# Designing a minibinder for a head-tail adaptor protein

The target is a head-tail adaptor protein from Hyphomicrobiales, or possibly one domain of it.

Target sequence: MSRTFDPGALNLRMQVLEPVASDDEIGGGTIAYTQRRSVWAAFEEDAPARQSADPVNDALATGTVRTRIALAPPVGWRLQWNALGGMRAVEVIAVQRGTSADPFDLCAVREVTS

The site spans strands bearing Arg13, Arg37, Trp40 and Arg68, neighbouring loops, and a short helix near the N-terminus. The binder, an 84-residue helical protein, faces it mainly with helix 3.

Starting binder: STIYELFKEIVKILAKDSKVSSETAKKFKKFLEKIGGKDIDSDELLWDIDDFIHFAYNLIDKGKVSKESKKDVKKIIKKIIEAL

Modelled complex:
Amino acid sequence: MSRTFDPGALNLRMQVLEPVASDDEIGGGTIAYTQRRSVWAAFEEDAPARQSADPVNDALATGTVRTRIALAPPVGWRLQWNALGGMRAVEVIAVQRGTSADPFDLCAVREVTS
Amino acid sequence: STIYELFKEIVKILAKDSKVSSETAKKFKKFLEKIGGKDIDSDELLWDIDDFIHFAYNLIDKGKVSKESKKDVKKIIKKIIEAL
């Protein structure tokens, strides 16, 4: 019932940031994030989870970003947008691709700080 | 291609709808031109498709199309998604 999404509910204009690695001298590398075109998306924050006593990987995920099918950026890319409290940014940690029956890509994301 | 023809059908529907302003109809024609000029597999095409679909649903959700256009456009968008 409450899980039906209106296709128009993708109301956030998220900037898609591509990680670009450059090889420094010896074994070093830096990641810079290059802005690509934006996508229309929704962001749902996870409720705090108190069941996880060992939160190493689960503590990294803070929510889900929903895009139309085929539009989720790859793992390691970032999404940023203007929220009420300022610019927010998340990093994609997993992607579930949509199907014609459920035509939304779902990104598990973790929030990152500038 | 089949996806281009589906978008072209949407533009025709919107252009004939009396609730749709001529400025809005021109905007969708420009979206169609962007889609028609690109390879089907390019990332830029998918981003242009995203914009087209977003603004089409925005018109529908705000009641800026007739009831018949809403029904027809939603059907065509579903076909576009199935072809992706």

All structures and outcomes here come from computer models, and none has been checked by experiment. Each mutant carries one or two swaps in the binder and is compared with the reference, the best design so far.

## Helix 3 and the target's strands

Asp50 forms a salt bridge with target Arg68, hydrogen-bonds to the backbone of target Trp40, and rests against Trp40 and Leu71. Which way does predicted affinity move with Asp50 to Leu?

Result: Sharply downward. The mutant has no reliable binding pose. Leucine is similar in size but offers neither charge nor side-chain hydrogen bonding, which probably explains the loss.

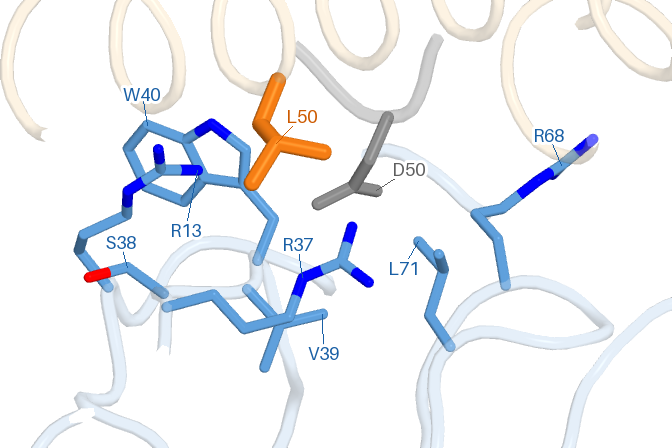
Asp50 to Leu near target Trp40, Arg68 and Leu71, with the old side chain gray, the new one orange and target residues blue. Dashes in these pictures mark polar contacts in a single prediction; some don't hold up in repeat predictions, and the text doesn't count them.

Glu23, in helix 2, has no lasting contact with the target. Is the Glu23 to Lys mutant predicted to bind more poorly than the reference?

Result: No, about equally. Lysine makes no lasting contact either, so the charge reversal is probably too remote to matter.

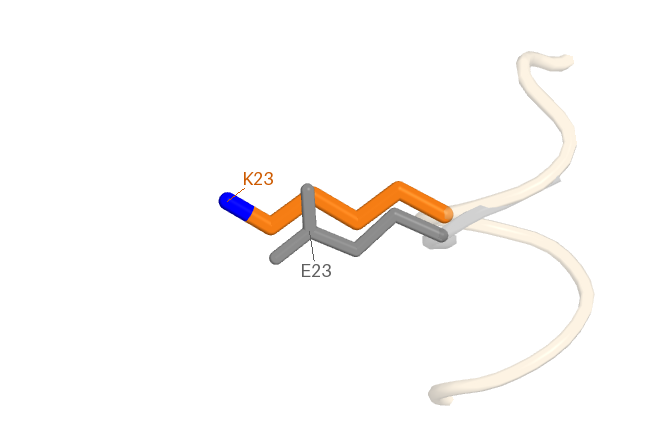
Glu23 to Lys, with no target residue near enough to draw.

Trp47 lies against target Arg36 and Arg37, and His54 against target Trp40. Is predicted binding increased, decreased or unchanged by Trp47 to Asn with His54 to Asn?

Result: Greatly decreased. No dependable pose emerges. Small amides probably cannot cover the surface these rings did, though either swap could be responsible.

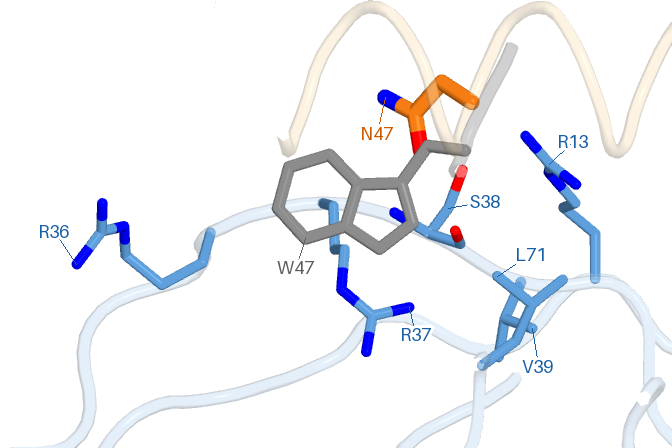
Trp47 to Asn beside target Arg36, Arg37 and Val39.

Asp50 pairs with target Arg68, while Asp61 sits near a like charge, target Asp6. Is modelled binding worse or better with Asp50 to Leu and Asp61 to Glu?

Result: Far worse. Again the pose is uncertain. Leu50 alone did as much, so little can be learned about Glu61, which keeps the negative charge.

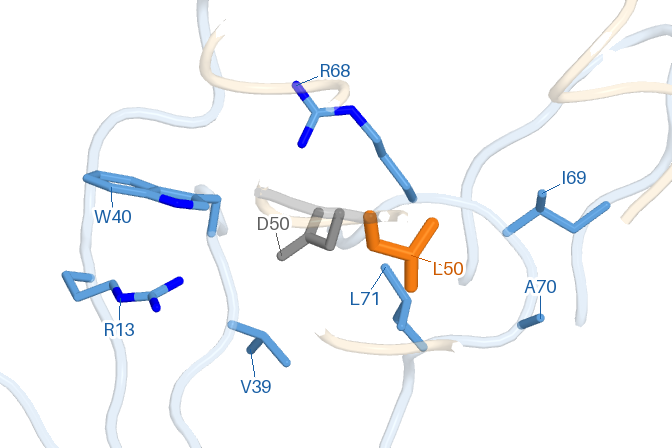
Asp50 to Leu, overlaid on the earlier design's pose, near target Trp40 and Arg68.

## Helix 4 and the edges of the site

Lys78, in helix 4, holds no regular contact with the target. Which way does predicted affinity move with Lys78 to Asp?

Result: Upward, and this mutant becomes the reference. Asp78 only grazes target Met1, while binder His54 gains a hydrogen bond to the backbone of target Leu10. A negative charge may suit this arginine-rich target, whose Arg3 is nearby, but no salt bridge from Asp78 appears.

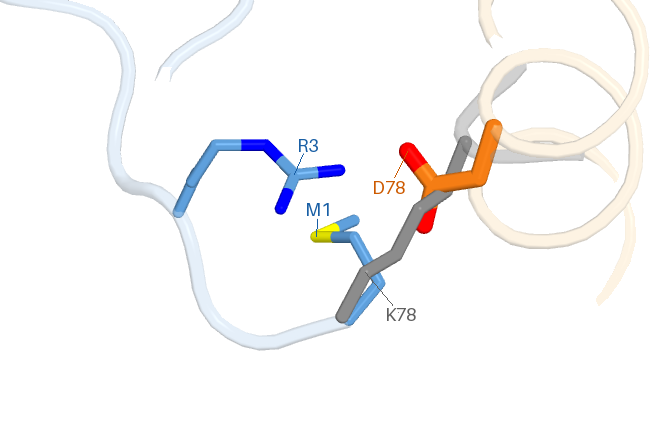
Lys78 to Asp near target Met1 and Arg3.

Asp51 makes a salt bridge with target Arg13 and a hydrogen bond to target Trp40; the terminal Leu84 brushes target Ile69. Is Asp51 to Glu with Leu84 to Lys predicted to give a poorer binder?

Result: Yes, much poorer. Lys84 hydrogen-bonds to the Ile69 backbone and Glu51 keeps the salt bridge, but the bond to Trp40 disappears, as does binder Phe55's packing on that ring. Glutamate may be too long here, although Lys84 could share the blame.

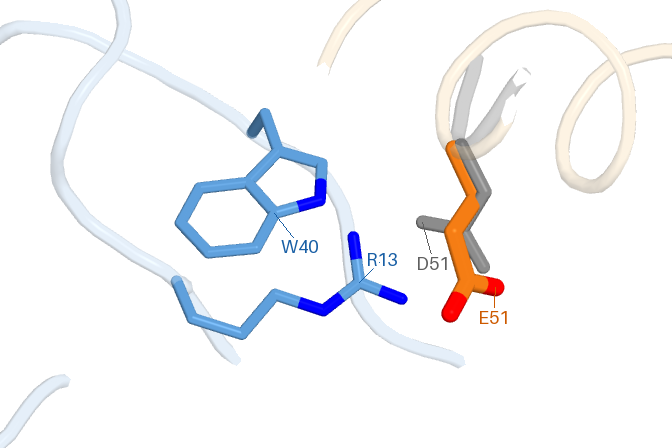
Asp51 to Glu beside target Arg13 and Trp40.

Asp78 and Leu84 lightly touch target Met1 and Ile69, respectively. Do Asp78 to Pro and Leu84 to Ala increase, decrease or preserve predicted binding?

Result: They decrease it. Both light contacts vanish, and binder Phe55 leaves target Trp40. Proline removes the charge and may distort helix 4, but its effect cannot be separated from alanine's.

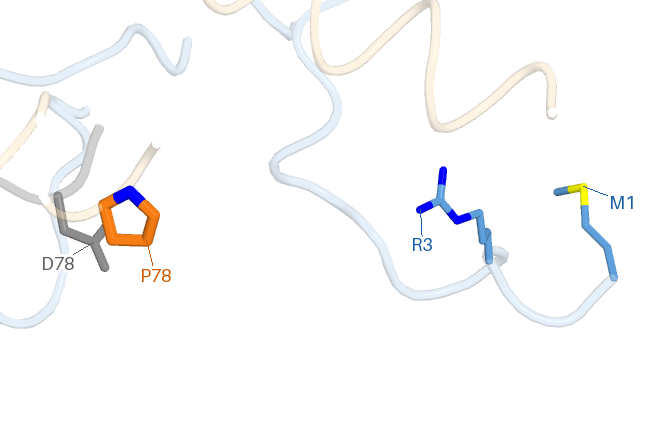
Asp78 to Pro near target Met1 and Arg3.

## Helix 2 and the flanks of helix 3

Neither Glu23 nor Lys30 engages the target consistently. Is computed binding worse or better with Glu23 to Lys and Lys30 to Arg?

Result: Neither; it is essentially unchanged, and the reference stays. The new side chains also stay clear, suggesting that these helix 2 positions contribute little.

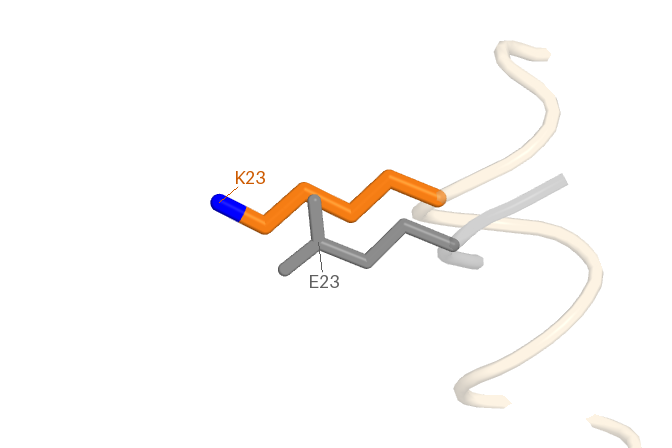
Glu23 to Lys, with no target residue within drawing range.

Leu46 skims target Ala70 and Leu71, while Tyr57 has no stable contact. Which way does predicted affinity move with Leu46 to Ile and Tyr57 to Met?

Result: Downward. Ile46 packs against Leu71, and Met57 finds no partner. The contacts do not explain the drop; isoleucine's branching may suit the helix less well, or the tyrosine ring may matter.

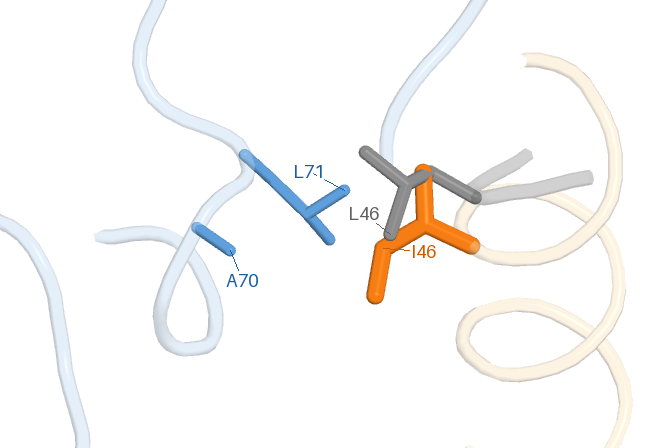
Leu46 to Ile beside target Ala70 and Leu71.

Ile53 leans on target Arg68, and Lys74 just reaches target Met1. Is Ile53 to Phe with Lys74 to Gln expected to give a poorer binder?

Result: No, a roughly equivalent one, which is not kept. Phe53 still covers Arg68, so a larger hydrophobic group seems to fit. Gln74 loses Met1 and binder Phe55 loses target Trp40, without evident net cost.

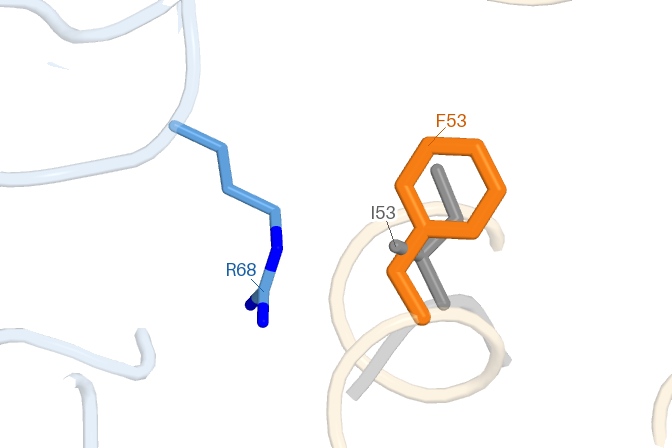
Ile53 to Phe against target Arg68.

Asp50 links target Arg68 and the Trp40 backbone, whereas Tyr57 lacks a steady partner. Is predicted binding increased, decreased or unchanged by Asp50 to Met with Tyr57 to Phe?

Result: Greatly decreased. The model finds no convincing pose. Methionine, like leucine, cannot replace the carboxylate's polar bonds, making it the likelier cause.

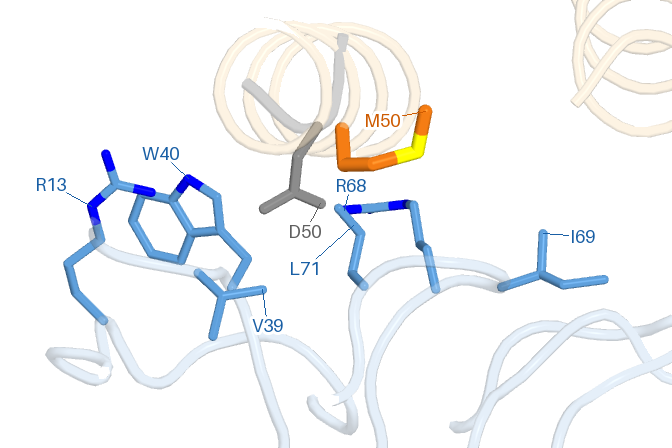
Asp50 to Met, overlaid on the earlier design's pose, near target Trp40 and Arg68.

## Helices 3 and 4 along the rim

Tyr57 has no persistent contact, and Lys74 grazes target Met1. Is modelled binding worse or better with Tyr57 to Phe and Lys74 to Phe?

Result: Worse. Phe57 settles against target Pro7, while Phe74 has no regular partner. Losing the hydroxyl or exposing a hydrophobic ring might cost more than the new contact returns.

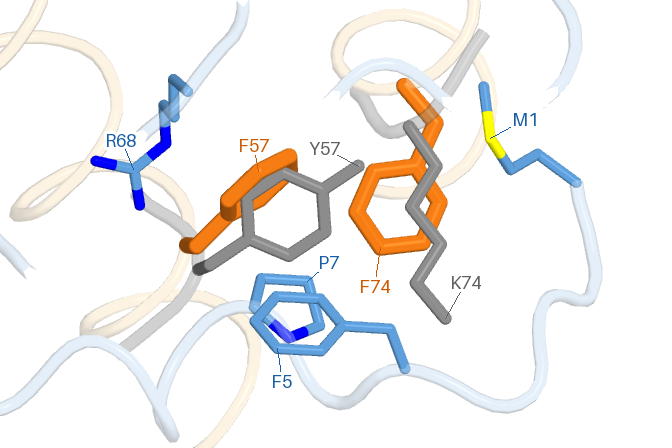
Tyr57 to Phe and Lys74 to Phe, with target Met1, Phe5, Pro7 and Arg68.

Asp50 bonds to target Arg68 and Trp40, and Ile81 rests on target Pro103. Which way does predicted affinity move with Asp50 to Leu and Ile81 to Phe?

Result: Steeply downward. No trustworthy pose remains, as in the other Leu50 mutants, so the effect of Phe81 is hidden.

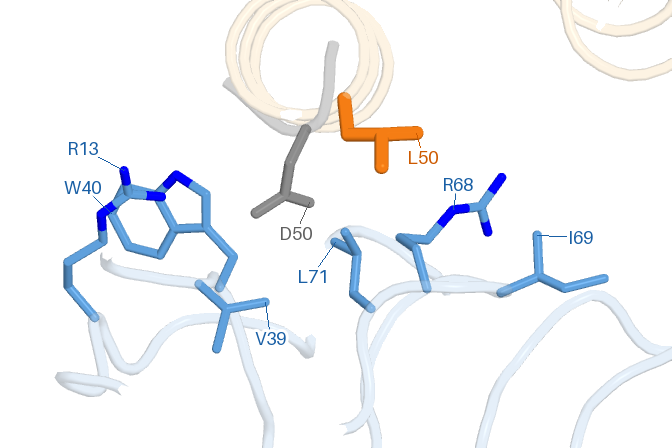
Asp50 to Leu near target Trp40, Arg68 and Leu71.

Asp78 brushes target Met1, and Glu82 brushes target Ser100. Is Asp78 to Ser with Glu82 to Trp predicted to give a poorer binder?

Result: Yes, poorer. Trp82 lies against Ser100, but Ser78 loses Met1. Both swaps remove a negative charge, which may be unfavorable against this positive surface.

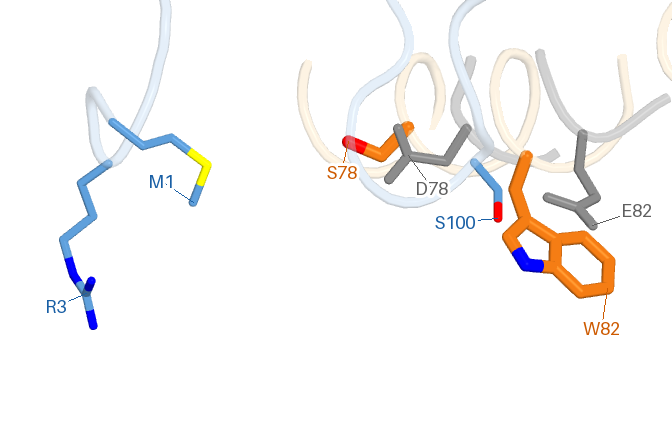
Glu82 to Trp and Asp78 to Ser, with target Ser100, Met1 and Arg3.

## The ends of helix 3 and the target's N-terminus

Trp47 rests on target Arg37, while Asp61 has no steady contact in the current reference. Do Trp47 to Tyr and Asp61 to Arg increase, decrease or preserve predicted binding?

Result: They increase it, and both are carried forward. Tyr47 hydrogen-bonds to Arg37 and packs against target Arg37, Val39 and Leu71. Arg61 forms a salt bridge with target Asp6, lies against target Gly8 and hydrogen-bonds to its backbone. A better-fitting ring and a complementary charge could each contribute.

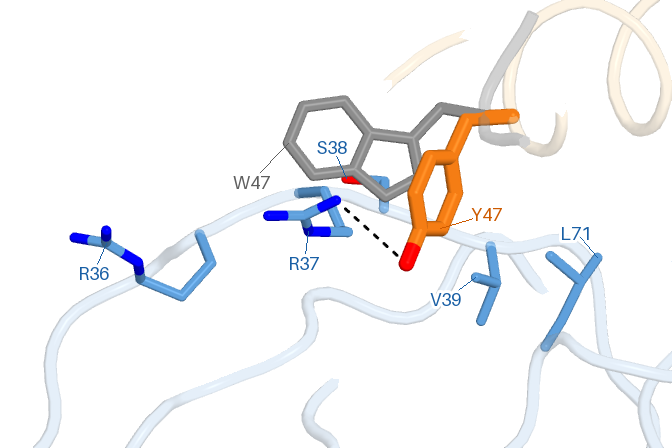
Trp47 to Tyr beside target Arg37, Val39 and Leu71.

Lys26, in helix 2, has no regular target contact, and Ile53 covers target Arg68. Is computed binding worse or better with Lys26 to Arg and Ile53 to Ala?

Result: Worse. Arg26 stays clear, Ala53 still meets Arg68, and binder Phe55 slips off target Trp40. Since phenylalanine was tolerated at 53, alanine may simply be too small to cover the arginine well.

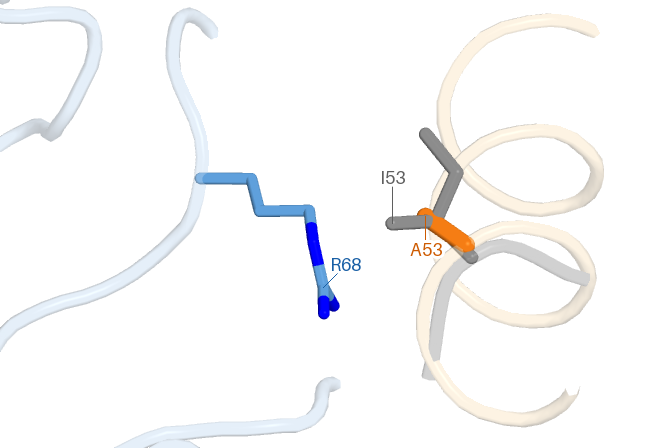
Ile53 to Ala beside target Arg68.

Neither Asn58 nor the loop residue Ser66 contacts the target consistently. Which way does predicted affinity move with Asn58 to Gln and Ser66 to Thr?

Result: Upward, making this the new reference. Gln58 hydrogen-bonds to the backbone of target Gly8, while Thr66 remains unengaged. Glutamine's extra reach is a plausible reason, though the swaps were not tried separately.

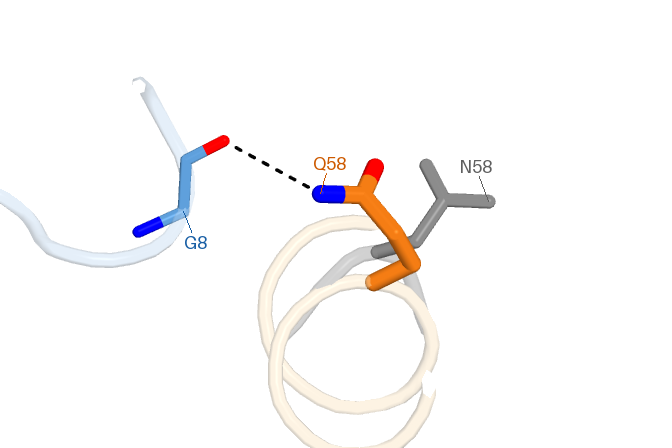
Asn58 to Gln beside target Gly8.

Lys74 and Ile77 have no lasting target contacts in this reference. Is Lys74 to Asp with Ile77 to Met expected to give a poorer binder?

Result: Yes, poorer. Both new residues merely graze target Arg3, without a salt bridge. The contacts offer no clear explanation, but adding an acid near an arginine is evidently no guarantee.

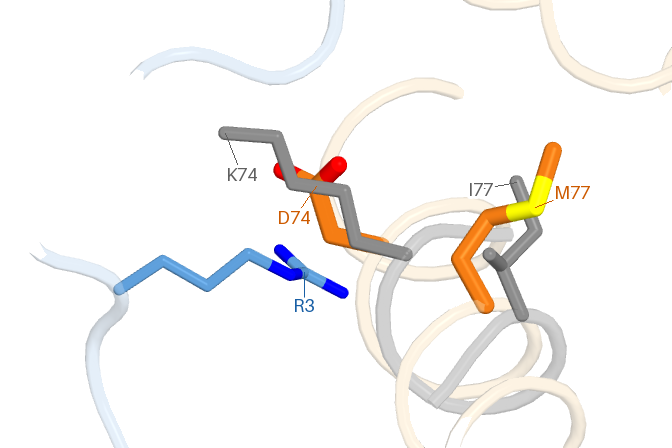
Lys74 to Asp and Ile77 to Met near target Arg3.

## What this target wants

The best design carries Trp47 to Tyr, Asn58 to Gln, Asp61 to Arg, Ser66 to Thr and Lys78 to Asp. It is predicted to bind far better than the start, with a confidently modelled interface.

Final binder: STIYELFKEIVKILAKDSKVSSETAKKFKKFLEKIGGKDIDSDELLYDIDDFIHFAYQLIRKGKVTKESKKDVKKIIDKIIEAL

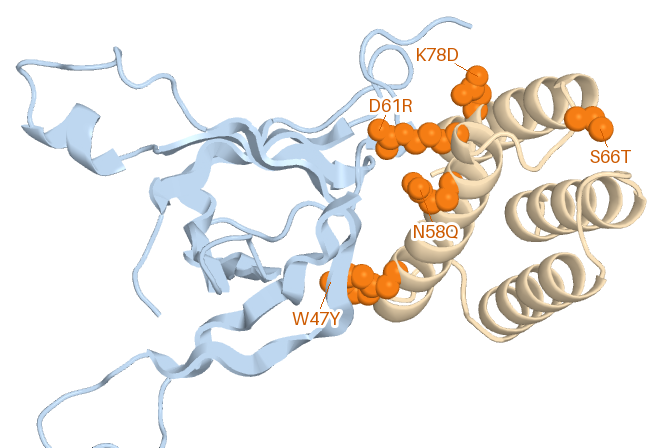
The final complex, with the target pale blue, the binder pale orange and side chains changed from the start as orange spheres.

The predictions favor an acidic centre on helix 3. Binder Asp50 engages target Arg68 and the Trp40 backbone, and binder Asp51 engages target Arg13, Arg37 and Trp40. Binder Glu44 and Asp48 also pair with Arg37, though neither was varied.

Around these charges, they favor rings and hydrophobic bulk. The binder places Tyr47 against target Arg37, Val39 and Leu71, His54 and Phe55 against Trp40, and Ile53 over Arg68, where phenylalanine also seems acceptable. Binder Leu46, Tyr57 and Ile81 cover target Ala70, Pro7 and Pro103, respectively.

Toward the target's N-terminus, the models prefer long polar side chains, with binder Gln58 and Arg61 reaching the Gly8 backbone. They also prefer aspartate to lysine at binder position 78.

Above all, the predictions argue against a hydrophobic residue at binder position 50. Paired swaps also caution against lengthening Asp51, shrinking Ile53, or replacing the rings at 47 and 54 with small amides. Extra packing at the rim does not by itself ensure better predicted binding, and the helix 2 positions tried appear to offer little.